# Recognition of an S100-type protein by a helical minibinder

The target was an S100/CaBP-9k-type calcium binding subdomain-containing protein from Elopomorpha, possibly a single domain of it.

Target sequence: MGGSAFSSGKRDQPRPKTEPNLTSKKIPKSVPISKQLSSIKALARGTDLEKAMATALLVFYNSAGPDGRVSKGDVRELLVTQFQTFMQGQESKPKYKETMADLRKDEDKRIAVEDFMLFLLGLTVSSDLLTEIQGAGMQ

Starting binder, 75 residues: NPAKIQIIIILVIIIVFFVQQFGEGSLEKVLKIIEENLDDEISKYVRKEIEENYDEIKDMPLGEVEEFAEERLNQ

Structure prediction before any mutation:
Amino acid sequence: MGGSAFSSGKRDQPRPKTEPNLTSKKIPKSVPISKQLSSIKALARGTDLEKAMATALLVFYNSAGPDGRVSKGDVRELLVTQFQTFMQGQESKPKYKETMADLRKDEDKRIAVEDFMLFLLGLTVSSDLLTEIQGAGMQ
Amino acid sequence: NPAKIQIIIILVIIIVFFVQQFGEGSLEKVLKIIEENLDDEISKYVRKEIEENYDEIKDMPLGEVEEFAEERLNQ
């Protein structure tokens, strides 16, 4: 039975330079996203669009590391999981294919929030969602 | 077309948001995405509104941009 789990030689590292390790590794990246979303909705100021944009920023930063960036692989996962209903049915769209192909290249590359917002914008404006909104408004 | 007018207004607000958050370098990036993915009529009106009003709206609070664009495009 080779499963002795905790006999590590590193735990005796007396390098008290642990200050960076404590701050960078164990700090929750952000408050729970559900709480942040509730705080945005409770704001006395801001249009629905401003709140939607702030929500997208918080979703990104909830996944971001200390540098404020997210890997391309994690961005791809974020888009699929957080926008699942929106993304379903869009897989044949050229912009969806282009975006996902770009995110598969160099998956460890770190993406800033601007690039995430540009990906999200491109997916949104190319989607059937805008067509559905136009149709609903005409009813 | 009222639905197209509403889309144009939303896109103008989004452009101002990107410029305010990420700087003027975002302007052409956002316009490129709009022009590549939306019909020419929407894209032309969005670019026109930005070109005519950019200096006034780029520093506006987004709620004011929304009112500004609604007044211009719902005439």

The site was a largely helical, hydrophobic surface that included the target's Leu49, Met53, Leu57, Met117, Leu118, Leu121 and Val125, along with polar residues such as Glu114, Ser126 and Gln134. The binder's first helix presented several isoleucines together with Phe17, Phe18 and Phe22, while its second helix supplied Lys29, Val30, Ile33 and Asn37.

All structures and outcomes here came from computational prediction, and none was measured in an experiment. Each mutant was compared with its parent, the best design up to that point.

## The polar margin and the first helix

With Ile7 changed to Leu and Asn37 to Asp, the binder was predicted to hold the target about as firmly as before. Position 7, in the first helix, shifted its contact from the target's Gln134 to Ile133. Asp37 still lay against the target's Val125 and Ser126 and added a salt bridge to Lys95. Such a pairing may only repay the cost of drawing charges out of water. The starting design remained the parent.

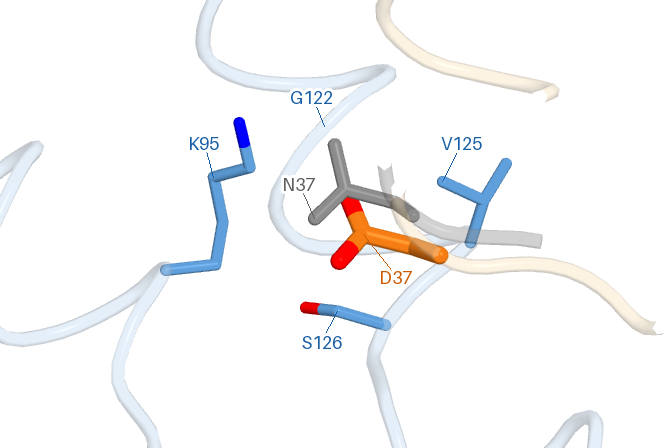
Asn37 to Asp near target Lys95, Val125 and Ser126, with the old side chain gray, the new one orange and target residues blue. Here and below, any dashes link polar atoms that lie close in one sampled model; a bond that most other predictions lack is treated as absent in the text.

Changing Ala3 to Arg and Phe22 to Arg greatly worsened predicted binding. In the parent, Ala3 had touched the target's Gln134, and Phe22 had rested on Val113, Glu114 and Met117. The mutant could not be placed reliably. Although arginine might pair with a glutamate, it was probably a poor substitute for a ring covering valine and methionine.

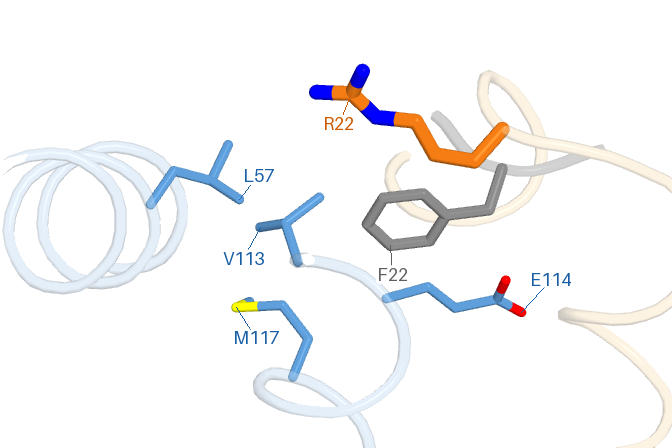
Phe22 to Arg, overlaid on the parent's pose, with target Val113, Glu114 and Met117.

Modelled binding after Phe17 to Leu and Lys29 to Asn was sharply reduced. Phe17 had covered the target's Met53, Leu57 and Met117, while Lys29 had formed a salt bridge with Glu114 and leaned on Leu118. No dependable arrangement emerged for the mutant. Both replacements were shorter and asparagine carried no charge, so lost packing, lost ion pairing or both could have been responsible.

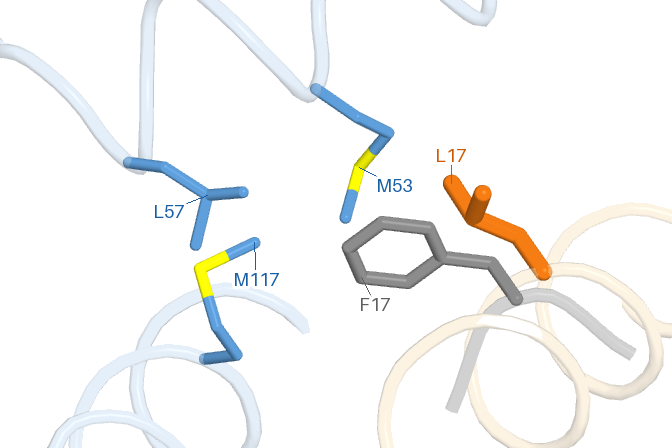
Phe17 to Leu beside target Met53, Leu57 and Met117.

With Ile9 changed to Ala and Leu38 to Met, the binder's computed grip was essentially the same. Position 9 made no lasting contact in either form. In the loop after the second helix, Met38 kept leucine's contact with the target's Val125 and also reached Leu130, but the longer reach brought no evident benefit, and neither change was kept.

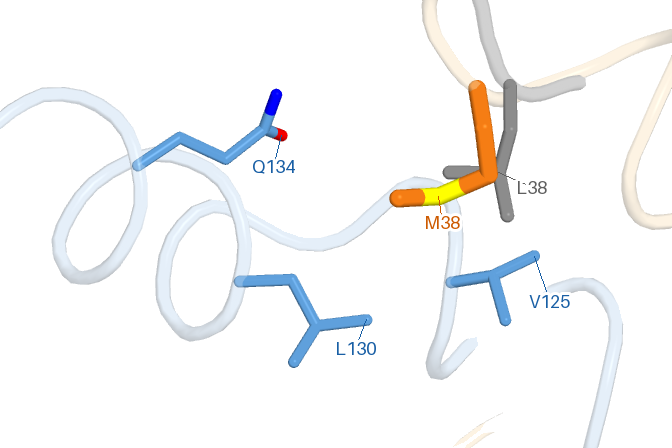
Leu38 to Met with target Val125, Leu130 and Gln134.

The pairing of Lys4 to Arg with Phe22 to Ser made predicted binding far worse. Lys4 had only grazed the target's Gln134, and arginine preserved its charge. Serine, however, was too small and polar to replace a ring against the target's Val113 and Met117. The mutant's position was uncertain, but this second loss involving Phe22 suggested that the ring mattered.

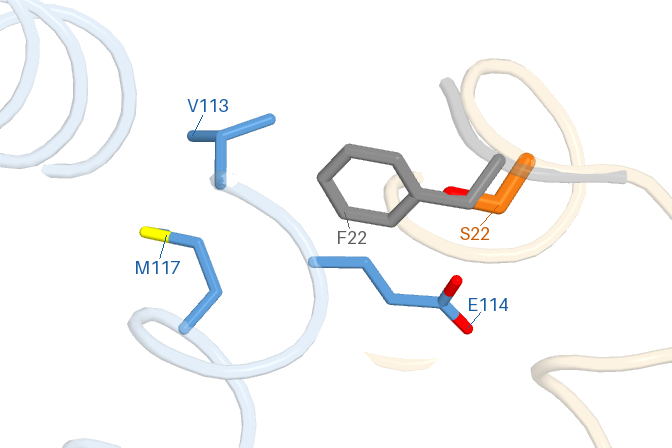
Phe22 to Ser, superimposed on the parent's pose, with target Val113, Glu114 and Met117.

Expected binding after Lys4 to Leu and Ile9 to Thr was about unchanged. Leu4 gave up a faint contact with the target's Gln134, and Thr9, like isoleucine, found no steady partner. Elsewhere, the binder's Phe18 gained contact with the target's Met53. Positions 4 and 9 appeared to contribute little to recognition, and the parent was retained.

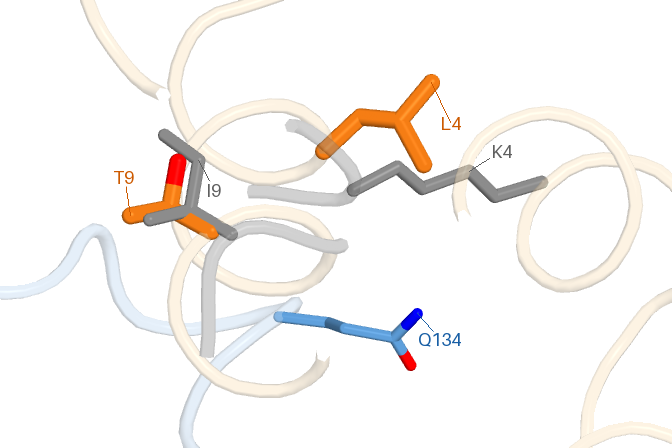
Lys4 to Leu and Ile9 to Thr, shown with target Gln134.

## Around the target's Leu118, Leu121 and Val125

With Ser26 changed to Thr and Ile33 to Trp, the binder was predicted to hold the target far less firmly. Ser26 had just brushed the target's Glu114, whereas Ile33 had fitted against Leu118 and Leu121. The mutant had no well-defined binding mode. A bulky indole may have crowded the helices apart, although an effect of the threonine could not be excluded.

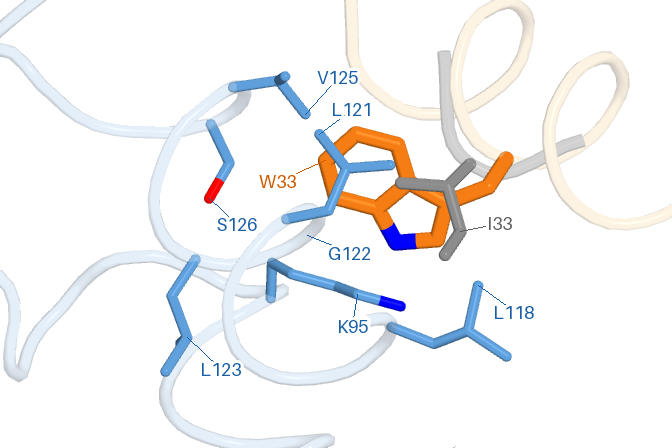
Ile33 to Trp, laid onto the parent's pose, among target Leu118, Leu121, Gly122 and Val125.

Changing Ile33 to Leu and Glu66 to Lys left modelled binding much as it was. Leu33 preserved the contacts with the target's Leu118 and Leu121 and added Gly122, consistent with a space suited to a medium aliphatic side chain. In the fourth helix, Lys66 lost glutamate's marginal contact with the target's Thr47. Neither change was carried forward.

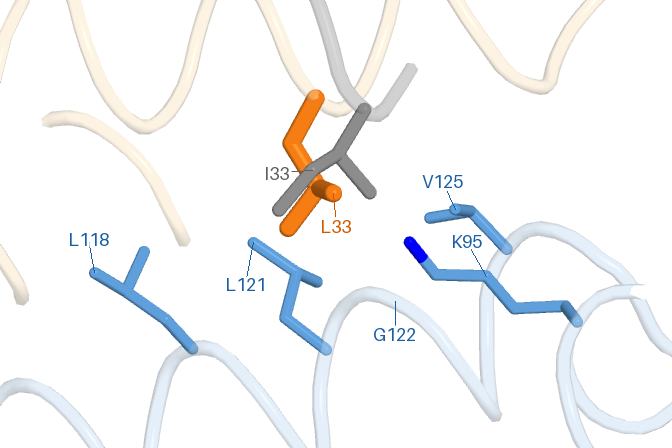
Ile33 to Leu against target Leu118, Leu121 and Gly122.

Computed binding after Phe18 to Met and Asn37 to Tyr was reduced. Met18 still met the target's Met117 and Leu118 but no longer reached Leu121. Neighbouring contacts also disappeared, between binder Ile14 and target Leu121 and between binder Phe17 and target Met117. Tyr37 kept the target's Val125 and Ser126 and added Lys95. The pattern suggested that a flexible chain at position 18 supported the hydrophobic cluster less well than a rigid ring.

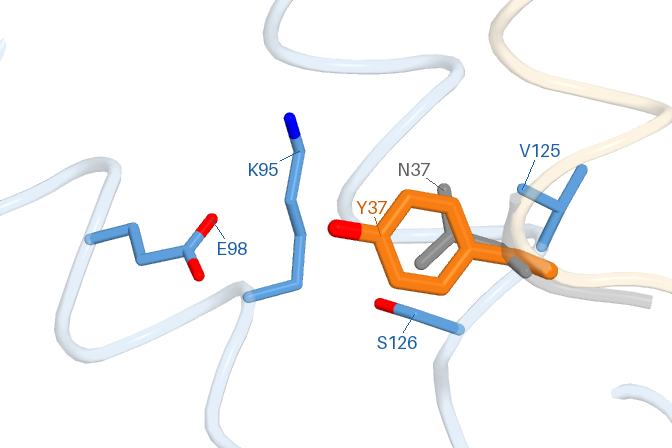
Asn37 to Tyr near target Lys95, Glu98, Val125 and Ser126.

With Asn1 changed to Ser and Ile34 to Tyr, the binder was predicted to hold the target more firmly. Position 1 had no steady contact before or after. Ile34, in the second helix, had also lacked one, but tyrosine reached the target's Leu121 and Val125. Extending the hydrophobic interface with a ring was the likelier explanation, though the changes were not tested separately. This mutant became the parent.

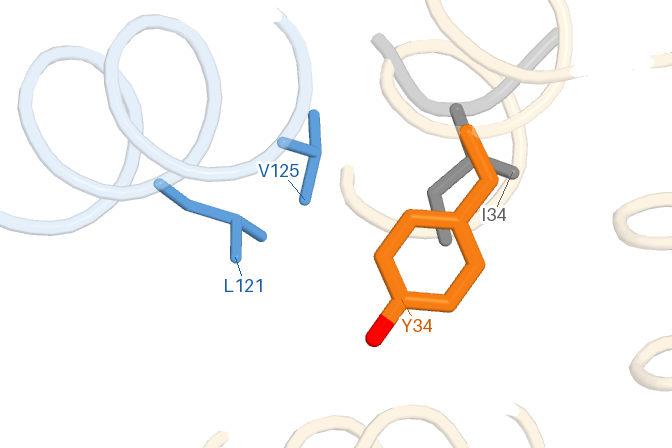
Ile34 to Tyr with target Leu121 and Val125.

The combination of Phe17 to Tyr and Lys29 to Arg made little difference to predicted binding. Tyr17 kept the target's Met53 but lost Leu57 and Met117. Arg29 stayed on the target's Leu118 and formed salt bridges with both Glu114 and Asp115, while a hydrogen bond that the parent's Ser26 made to target Glu114 vanished. Gains and losses may have cancelled, and the parent stood.

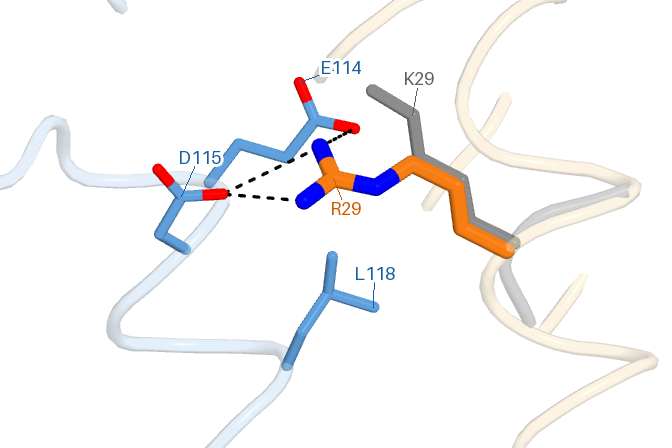
Lys29 to Arg beside target Glu114, Asp115 and Leu118.

Modelled binding after Ser1 to Val and Tyr34 to Lys fell steeply. Ser1 had made no steady contact, whereas Tyr34 had covered the target's Leu121 and Val125. No trustworthy complex was obtained, but exchanging the ring for a positive charge beside these nonpolar residues was a plausible cause.

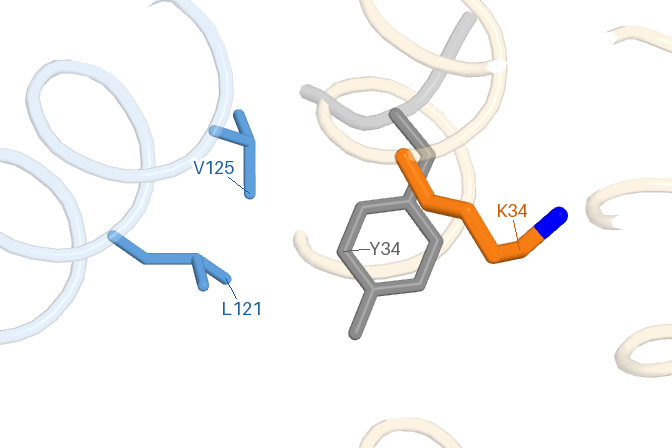
Tyr34 to Lys with target Leu121 and Val125.

With Leu11 changed to Tyr and Tyr34 to Glu, the binder was expected to hold the target much less firmly. Tyr11, in the first helix, settled against the target's Val125, which leucine had scarcely reached, but Glu34 lost the contacts with Leu121 and Val125. Since isoleucine had been tolerated at position 34 without steady contact, the lysine and glutamate mutants suggested an added penalty for charge of either sign.

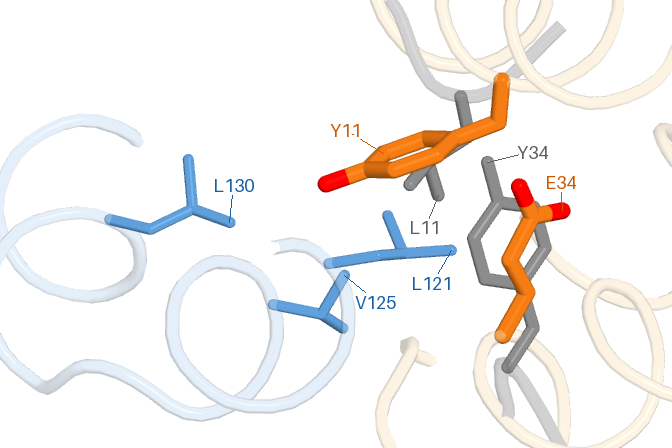
Leu11 to Tyr and Tyr34 to Glu, with target Leu121, Val125 and Leu130.

## Around the target's Met117 and Glu114

Changing Phe18 to Glu and Ile42 to Val severely weakened predicted binding. Phe18 had nestled among the target's Met117, Leu118 and Leu121, while Ile42, in the third helix, had only skimmed Gln134. The mutant's placement was unresolved. The cost of burying a carboxylate among nonpolar side chains seemed a likelier cause than the small trim at position 42.

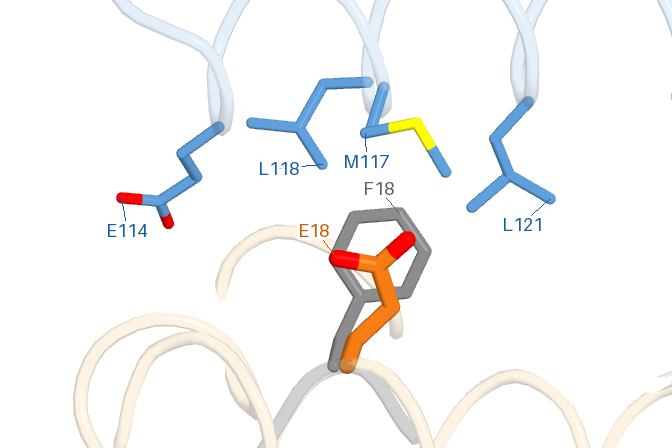
Phe18 to Glu, overlaid on the parent's pose, with target Met117, Leu118 and Leu121.

Computed binding after Phe18 to Gln and Ser26 to Tyr was greatly reduced. The changes removed both the ring facing the target's Met117, Leu118 and Leu121 and the small side chain that hydrogen-bonded to Glu114, and no reliable geometry was found. Either could have mattered, but every mutant that replaced Phe18, whether with a nonpolar, charged or neutral polar residue, had fared worse than its parent.

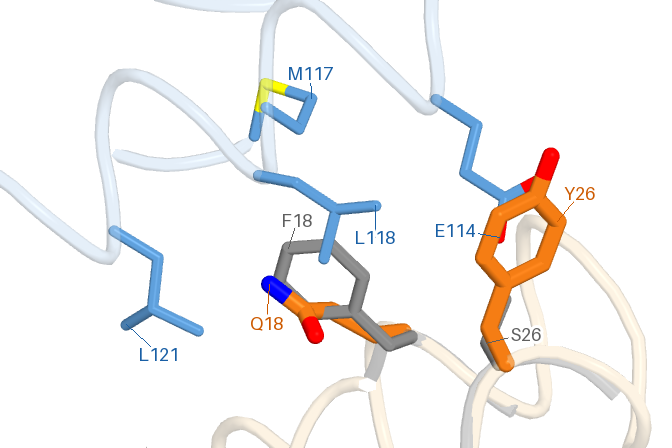
Phe18 to Gln and Ser26 to Tyr, set on the parent's pose, with target Glu114, Met117, Leu118 and Leu121.

## The flanks at the target's Thr47 and Gln134

With Ile13 changed to Thr and Glu66 to Gln, the binder was predicted to grip the target more firmly. Thr13, in the first helix, maintained contact with the target's Leu49 despite being smaller and more polar. Gln66 formed a hydrogen bond with the target's loop residue Thr47, which glutamate had hardly touched. A neutral amide, able to donate as well as accept, may have suited this edge better, but its share could not be separated from that of Thr13. Both changes passed into the new parent.

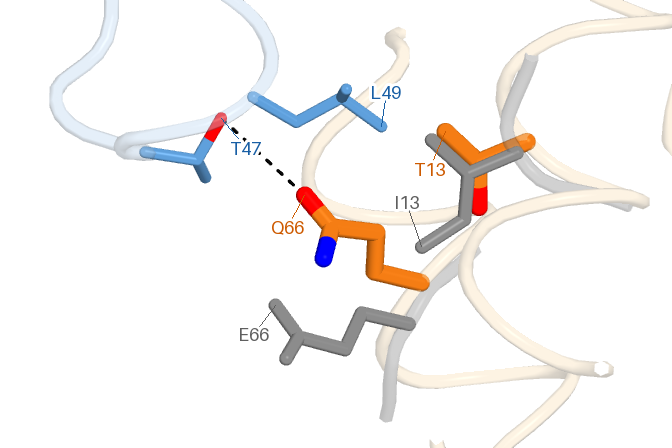
Glu66 to Gln and Ile13 to Thr beside target Thr47 and Leu49.

Changing Lys4 to Met and Ile7 to Leu left expected binding about the same. Met4 touched the target's Gly137 in place of a glancing contact with Gln134, and position 7 moved from the target's Ile133 and Gln134 to Leu130 and Ile133. New hydrogen bonds joined binder Ser1 to the backbone of target Gly137, and the backbone of binder Asp39 to target Gln134. The contacts did not explain the lack of improvement, and the parent was kept.

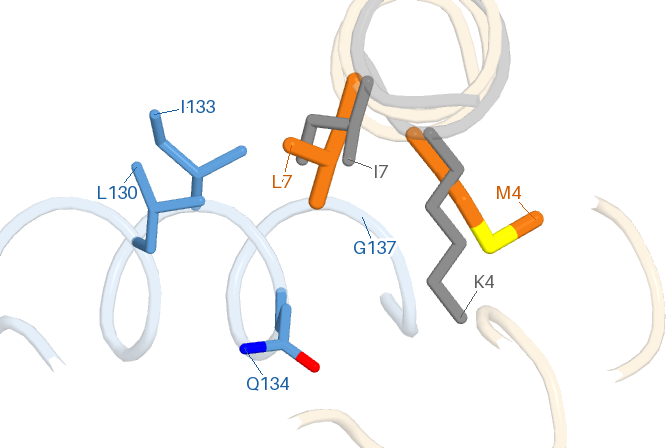
Ile7 to Leu and Lys4 to Met, with target Leu130, Ile133, Gln134 and Gly137.

## The interface as a whole

The best design carried Asn1 to Ser, Ile13 to Thr, Ile34 to Tyr and Glu66 to Gln. It was predicted to bind better than the starting design, and its interface was modelled with confidence.

Final sequence: SPAKIQIIIILVTIIVFFVQQFGEGSLEKVLKIYEENLDDEISKYVRKEIEENYDEIKDMPLGEVQEFAEERLNQ

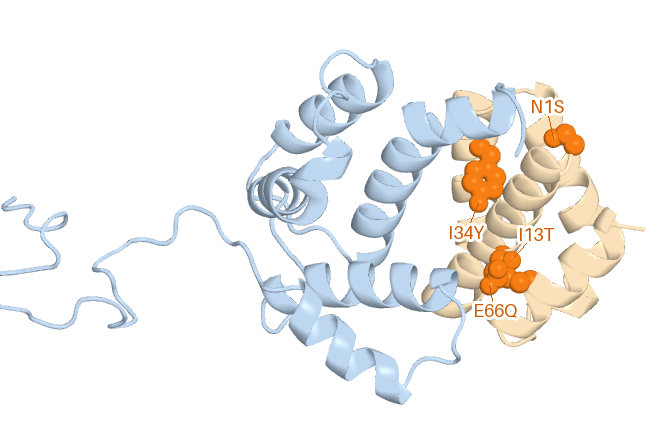
The final complex, with the target pale blue, the binder pale orange and the side chains that differ from the start as orange spheres.

The predictions favored a binder that covered the target's methionines, leucines and valines with aromatic rings: Phe18 against Met117, Leu118 and Leu121, Phe22 against Val113 and Met117, and Tyr34 against Leu121 and Val125. Binder position 17 appeared to suit a ring as well, and position 33 a medium aliphatic residue, either isoleucine or leucine. Around this core, the favored designs offered the target's Glu114 a long positive side chain at position 29 and a serine at 26, and the best offered its Thr47 a glutamine at 66, accompanied by threonine at 13.

Because the changes came in pairs, these preferences remained inferences. The predictions argued against charged or small polar residues in place of the rings at 18, 22 and 34, against tryptophan at 33, and against shortening 17 and 29 together. Binder positions 4, 7, 9, 37 and 38 tolerated some variation, but extra contacts at these margins brought no clear predicted gain.